Engineer: A glycine, with no side chain to shield its backbone, follows two leucines in a loop of our target, a T9SS type A sorting domain-containing protein from Ignavibacteria.

The target sequence is MNFRYITDTLLIAQQIFVQGETNIINEVKGSTEIYSYSLSQNYPNPFNSSTTINFSVHKESDVNLSIYNLLGELISTLVNEQKKPGHYEYEFNASDLSSGIYLYSIKAGSFMKIKKMVLLR

The starting nanobody is EVQLVESGGGLVQAGGSLRLSCAASGSTSGYDVTRWYRQAPGKQRELVASIIFNIFPAYVDSVKGRFTISRDNAENTLYLQMNSLKPEDTAVYYCWDNQDPRTRNDYWGQGTQVTVSS

A model of the two together, with the target as the first chain:
């Protein structure tokens, strides 16, 4: 291990310590600088007429957020646009739908996830 | 544009198995939903199974427990594993793809014949 490596290692460790605290602080301060890809369970669930779907984007991505029935037939597309890194919240209005189980899916770059939601009228 | 080519059909005795493949070619923006349909002589084309991405399969009641839909996103290929085949499964099987939800363009294969003899 060369002298340069030892020096770089010490600088990296110091930056990791400071950035570790900074990252923790940033996450506590609203999680606005470092995000992961995620799709959360809708809330409320079950829901009566409307529900909220939350997701997070890690890198700028084309995002599709869509609603399907249990046979995979498209009901609605809530998002079909590019999103910057961040946390996002969308309302789904199901006033015209029957009670039942529905699916919501996200595609954000290579991230793909599906969850179920329950409409009780 | 997407081109779909089905394969794997043929003649099989009741109780037997077949695996259908649907190879997709052409430019895609991603996959939302892909499906298998079938059409028996003198009947309307009917849904058999759907899959969202490669994650959530769905089946009509008549094939549940016997058929398995799957998708290999790396190979851009849709599969239908058909087990415990019955004469009523005799039909031309078609793959269907809607790879661009913005346009809702439907793409169909030319079909592959499945014949189940008793």
């Amino acid at each position: 291990m060369n002298f340069r490596y030892i020096t770089d290692t010490l600088l990296i460790a110091q930056q990791i310590f400071v950035q570790g605290e900074t990252n923790i602080i940033n996450e506590v301060k609203g999680s606005t600088e470092i995000y992961s890809y995620s799709l959360s369970q809708n809330y409320p669930n079950p829901f009566n007429s409307s529900t909220t779907i939350n997701f997070s984007v890690h890198k700028e991505s084309d995002v599709n957020l869509s609603i399907y029935n249990l046979l995979g037939e498209l009901i609605s597309t809530l998002v079909n646009e590019q999103k910057k890194p961040g946390h996002y919240e969308y309302e789904f209005n199901a006033s015209d739908l029957s009670s039942g189980i529905y699916l919501y899916s996200i595609k954000a770059g290579s991230f793909m996830k599906i969850k179920k939601m329950v409409l009780l009228r | 544009e997407v081109q779909l080519v089905e394969s794997g059909g043929g003649l099989v005795q009741a109780g037997g198995s077949l695996r259908l493949s649907c190879a997709a070619s052409g430019s895609t923006s991603g996959y939302d939903v892909t499906r298998w349909y079938r059409q028996a002589p003198g009947k309307q084309r009917e849904l058999v199974a759907s899959i969202i991405f490669n994650i959530f399969p769905a089946y009509v009641d008549s094939v549940k427990g016997r058929f398995t839909i799957s998708r290999d996103n790396a190979e851009n290929t849709l599969y239908l594993q058909m087990n415990s085949l019955k004469p009523e499964d005799t039909a031309v099987y078609y793959c269907w793809d809607n790879q661009d939800p913005r346009t809702r363009n439907d793409y169909w294969g030319q079909g592959t014949q499945v014949t189940v003899s008793s």

Where do they meet?

Analyst: Numbering sequentially along each chain, binder R35 and S50 hydrogen-bond to the backbone of target G72, that glycine, and L71, respectively. The binder's CDR2 covers a largely hydrophobic patch around target I114, and its CDR3 reaches target N80. All structures and binding effects here are computed estimates, untested by experiment.

Engineer: Does A58G, in CDR2, disrupt association with the target?

Analyst: No, predicted association is about the same. The alanine rests against target L71, while glycine only grazes target L70, so that methyl seems dispensable. The starting design remains the current lead.

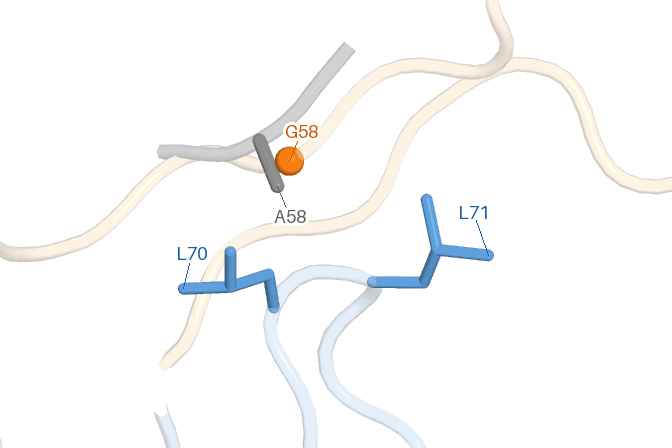
A58G beside target L70 and L71, with the old side chain gray, the new one orange and target residues blue. Only one of the repeated predictions is pictured each time, with dashes for its possible hydrogen bonds; the text follows the consensus of the predictions, so the two can differ.

Engineer: Does S29G, in CDR1, improve binding?

Analyst: No, predicted binding is worse. Either residue just brushes target K107, and binder R104 even gains a hydrogen bond to target T77. The contacts don't explain the decline.

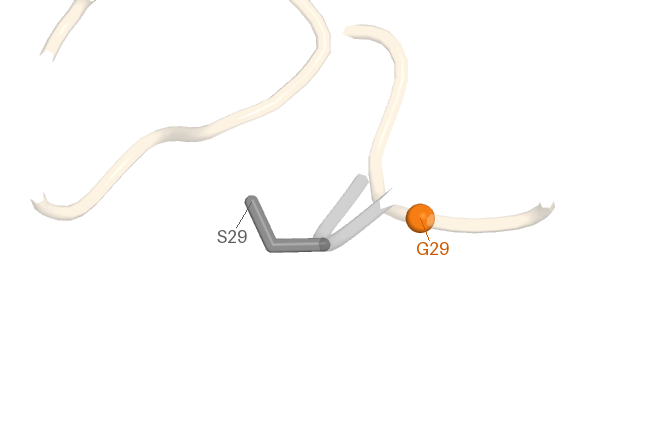
S29G, with no target residue close enough to draw.

Engineer: What happens when the binder carries G30P/R35A, both in CDR1?

Analyst: Predicted binding deteriorates sharply, and the mutant has no reliable placement. Alanine cannot make the arginine's hydrogen bond to target G72, and proline may strain the loop near target K107. Either could be responsible.

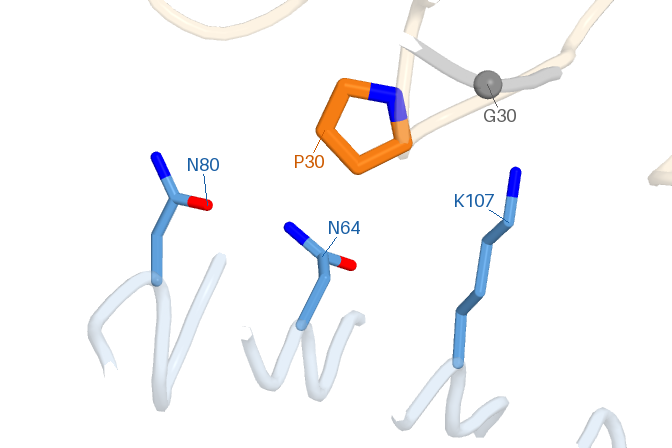
G30P with target N64, N80 and K107.

Engineer: Predict the outcome of V33Q, in CDR1.

Analyst: Complex formation is predicted to be disfavoured. Valine lies against target Y68, whereas glutamine turns to hydrogen-bond with the target's G72 backbone, and binder I55 leaves target M112. The polar bond apparently doesn't repay the lost nonpolar packing.

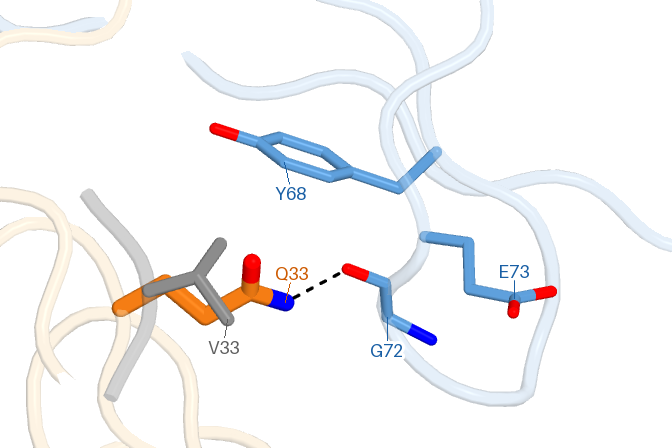
V33Q with target Y68, G72 and E73.

Engineer: Does P101I, in CDR3, disrupt association?

Analyst: No, association is predicted to be promoted. Proline hardly reaches target N64, but isoleucine settles against it. Binder D32, L47 and R102 also gain contact with target K107, E73 and D62, respectively, though binder I55 leaves target M112. A larger side chain and freer backbone may seat the loop better. This becomes the current lead.

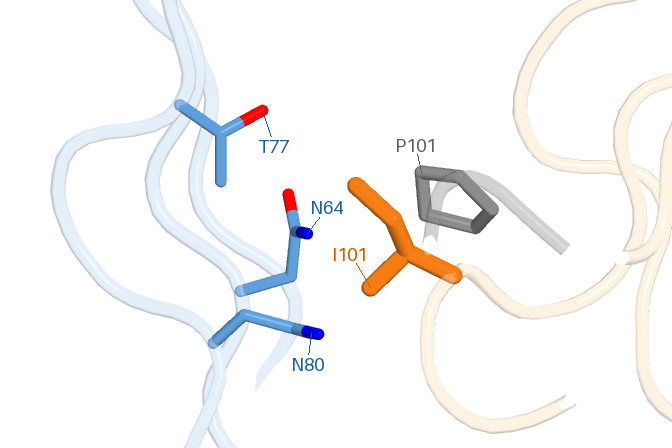
P101I with target N64, T77 and N80.

Engineer: Does R35N/Y59L improve binding?

Analyst: No, predicted binding is much worse. Asparagine keeps the hydrogen bond to target G72, and CDR2 position 59 loses only a faint touch on target L71. Yet the binder shifts, giving up contacts with target I114 and D62 while gaining a bond to target E73. Perhaps the shorter asparagine pulls it out of place, but neither substitution is isolated.

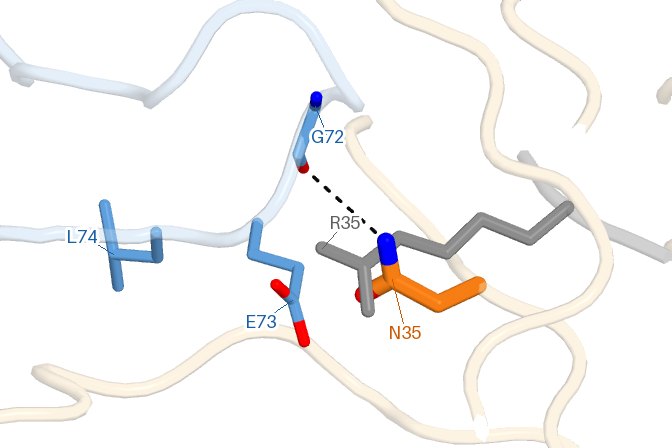
R35N with target G72, E73 and L74.

Engineer: What happens with F53G, in CDR2?

Analyst: Predicted binding deteriorates severely, with no dependable docking arrangement. The phenylalanine spans target S105, I106, K107, M112 and I114. Glycine leaves that surface uncovered, which suggests the ring is an anchor.

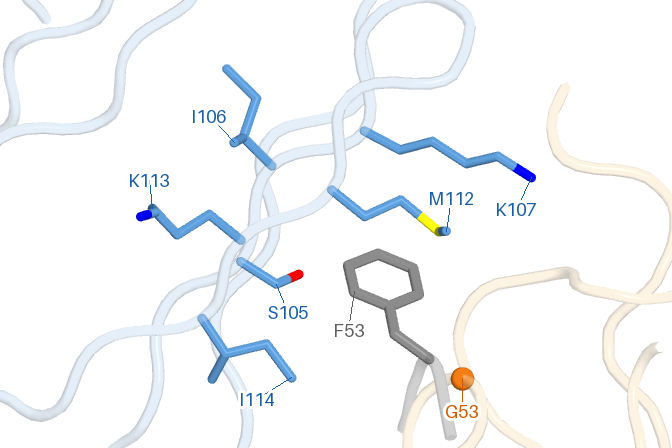
F53G, laid onto the earlier design's pose, with target S105, I106, K107, M112 and I114.

Engineer: Predict the outcome of R102F, in CDR3.

Analyst: Complex formation is predicted to be favoured. Arginine leans on target D62, while phenylalanine covers target D62, V63, N64 and K107, and its backbone hydrogen-bonds to target N80. Binder R104 also gains contacts with target S66, Y68 and L74. A flat ring seems to suit this surface, polar though much of it is. The mutant becomes the current lead.

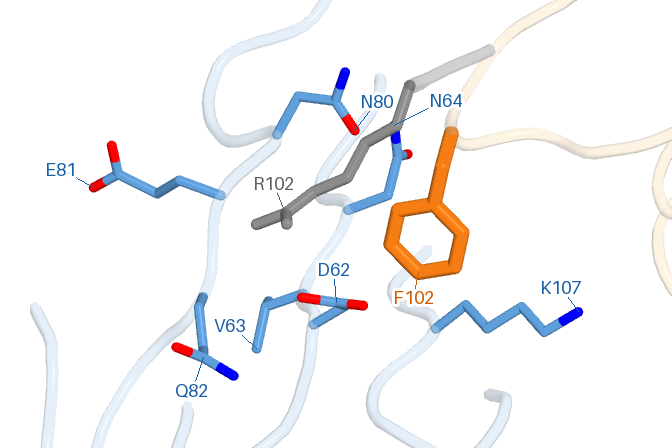
R102F with target D62, V63, N64, N80 and K107.

Engineer: Does V33S/I101T disrupt association?

Analyst: Yes, the predicted disruption is large. Serine gives up the valine's contact with target Y68. Threonine retains the packing and backbone hydrogen bond at target N64, but loses target K107. Both substitutions remove nonpolar surface, and their shares cannot be separated.

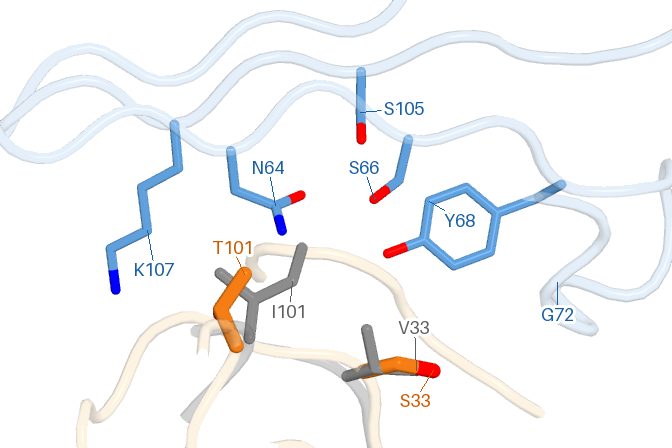
V33S/I101T with target N64, Y68, G72 and K107.

Engineer: Does F53Y improve binding?

Analyst: No, predicted binding is worse. Tyrosine keeps target K107, M112 and I114 but loses S105 and I106. The added hydroxyl may stop the ring from seating as closely.

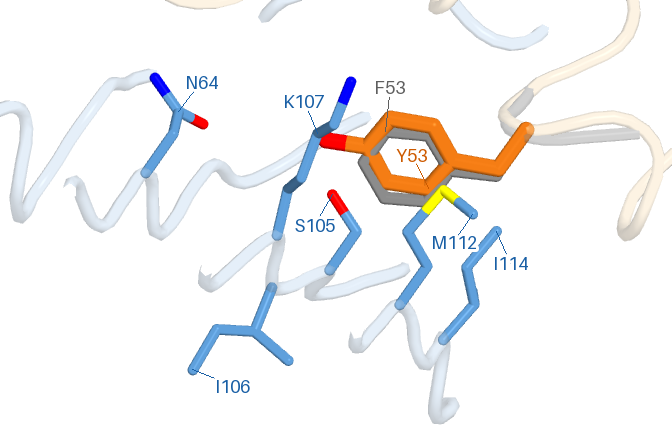
F53Y, with the old binder laid onto the new pose, near target S105, I106, K107, M112 and I114.

Engineer: What happens with I55A/Y59A, both in CDR2?

Analyst: Binding probably deteriorates. Alanine at 55 no longer reaches target I114, although binder F56 picks up that contact. Position 59 skims target L71 either way. Lost isoleucine packing is a plausible cause, but the tyrosine could matter too.

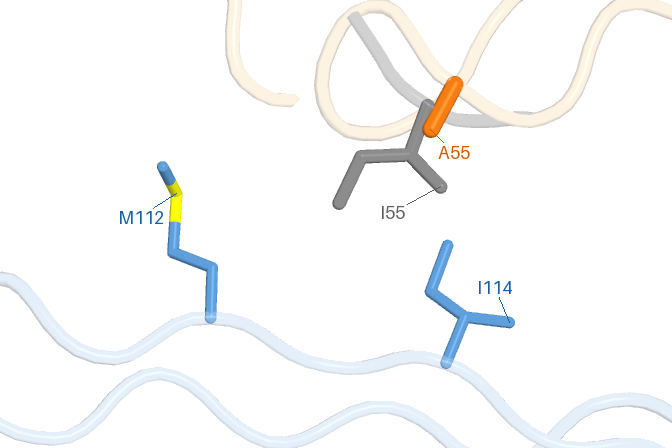
I55A with target M112 and I114.

Engineer: Predict the outcome of Y31S/A58G.

Analyst: Complex formation is predicted to be favoured. CDR1 position 31 has no lasting target contact before or after, and glycine loosens the contact with target L71. Binder F56 gains target L70 and I114, while binder R104 loses its hold on target S66, Y68 and L74. CDR2 may settle differently. A58G alone is neutral in the starting design, but the background has changed, so neither substitution can take the credit. Both enter the current lead.

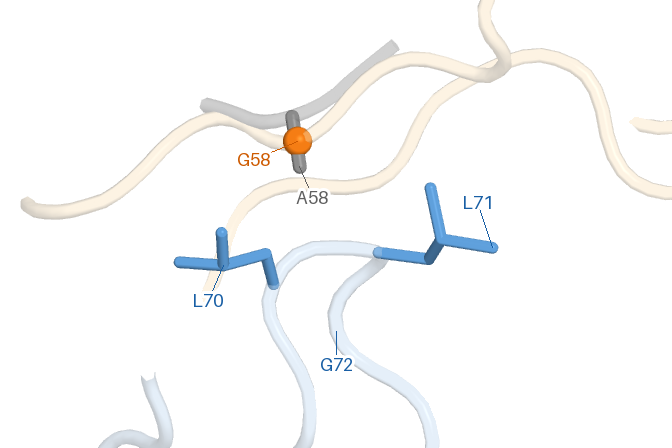
A58G with target L70, L71 and G72.

Engineer: Does R35H/F53R disrupt association?

Analyst: Yes, heavily in the prediction, and no convincing complex emerges. Histidine may be too short to replace the arginine at target G72, while the new arginine would put a positive charge by target K107, M112 and I114. Both could hurt.

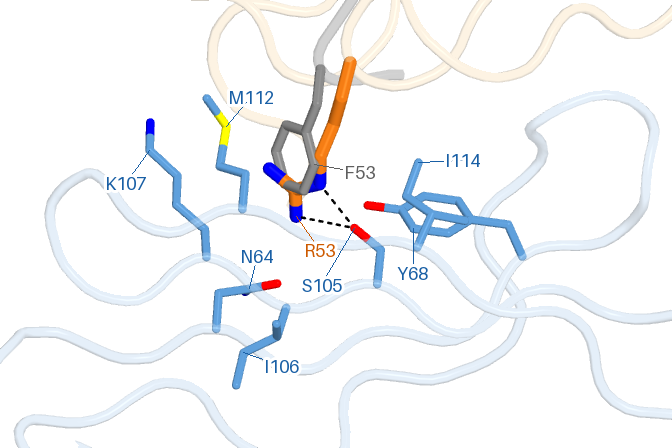
F53R with target I106, K107, M112 and I114.

Engineer: Does F56I/F102S improve binding?

Analyst: No, predicted binding is worse. Isoleucine in CDR2 keeps target L103 and I114 but loses L70 and K116. Serine keeps only the backbone bond to target N80, and binder F53 and I55 also shed contacts. A new salt bridge from binder D100 to target K107 apparently cannot offset the missing rings.

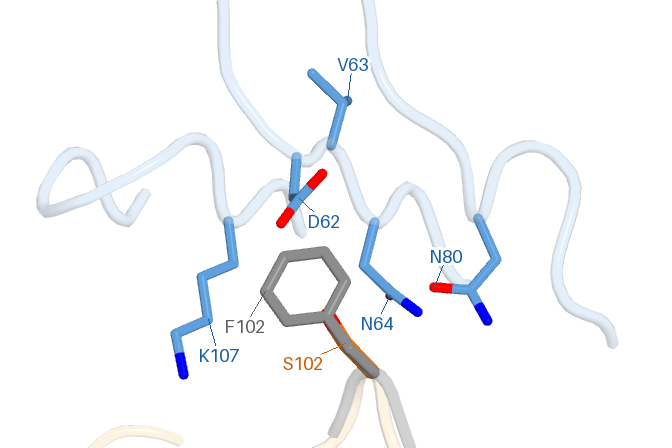
F102S with target D62, V63, N64, N80 and K107.

Engineer: What happens with R35L/R104S?

Analyst: Predicted binding deteriorates sharply, leaving the binder's position uncertain. Leucine's side chain cannot hydrogen-bond to target G72. R104, in CDR3, only grazes target L74 and T77 in the current lead, so I suspect position 35, though the pair doesn't prove it.

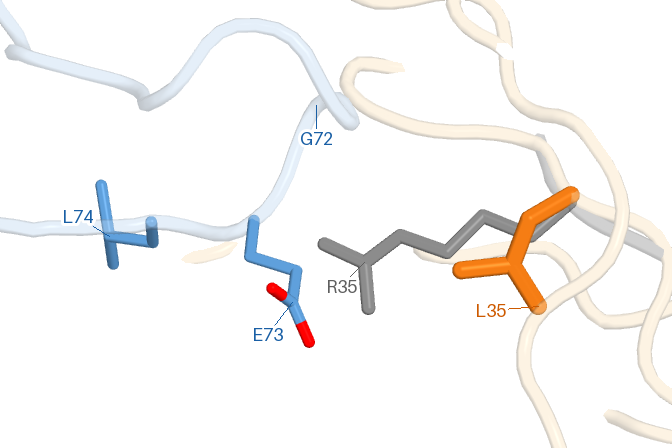
R35L, laid onto the earlier design's pose, with target G72, E73 and L74.

Engineer: Predict the outcome of S50G, in CDR2.

Analyst: Complex formation is predicted to be disfavoured. The serine's hydrogen bond to the target's L71 backbone disappears, and binder I52 gains contact with target G72. That small hydroxyl probably helps secure the target loop.

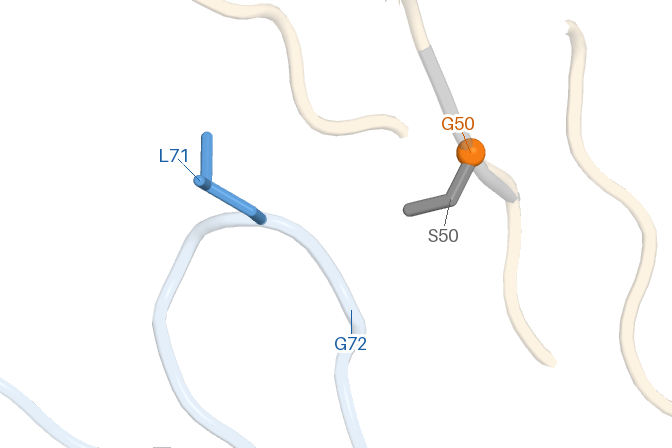
S50G with target L71 and G72.

Engineer: Does F53Y disrupt association in the current lead?

Analyst: No, predicted association is about unchanged, and the current lead stays. Tyrosine again keeps target K107, M112 and I114 and loses I106. Here the phenylalanine already lacks target S105, which may leave less to lose.

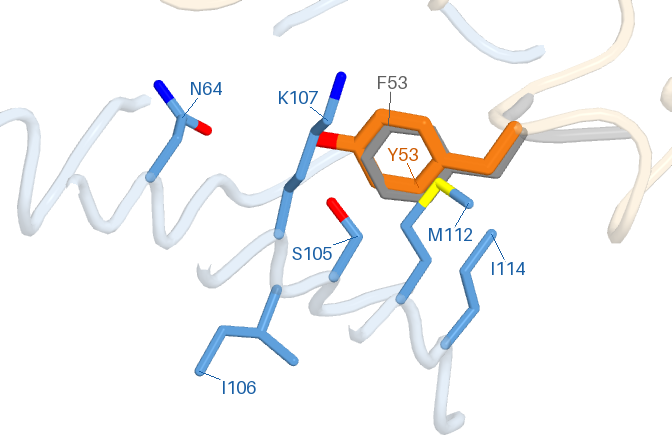
F53Y with target I106, K107, M112 and I114.

Engineer: Which design comes out best?

Analyst: The one carrying Y31S/A58G/P101I/R102F, with a confidently modelled interface and far better predicted binding than the start.

Its sequence is EVQLVESGGGLVQAGGSLRLSCAASGSTSGSDVTRWYRQAPGKQRELVASIIFNIFPGYVDSVKGRFTISRDNAENTLYLQMNSLKPEDTAVYYCWDNQDIFTRNDYWGQGTQVTVSS

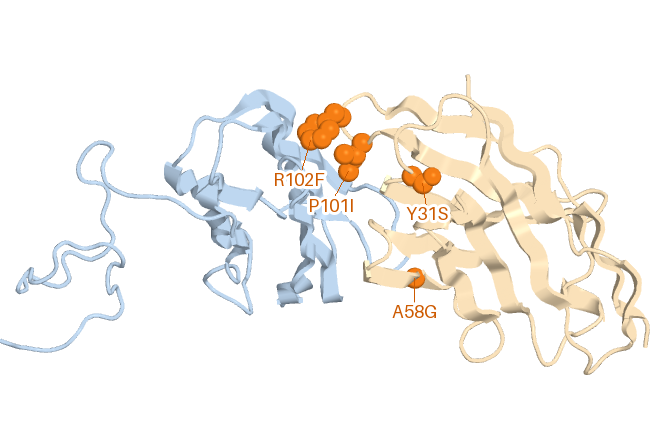
The final complex, with the target pale blue, the binder pale orange and side chains that differ from the start as orange spheres.

Engineer: What does this target want from a binder?

Analyst: The predictions favor hydrophobic coverage in two places. Binder I52, F53, I55 and F56 cover the patch around target I114, with an aromatic ring at 53, where phenylalanine is the safer choice. Binder I101 and F102 lay a branched side chain and a ring across target N64 and K107, with binder D32 forming a salt bridge to that lysine.

At the target's L71 and G72 backbone, they favor hydrogen bonds from binder S50 and R35. Every mutant replacing R35 fares far worse in prediction, though always with a second substitution. They argue against glycine at binder positions 29, 50 or 53, polar replacements for binder V33, and shrinking the hydrophobic side chains that cover either patch.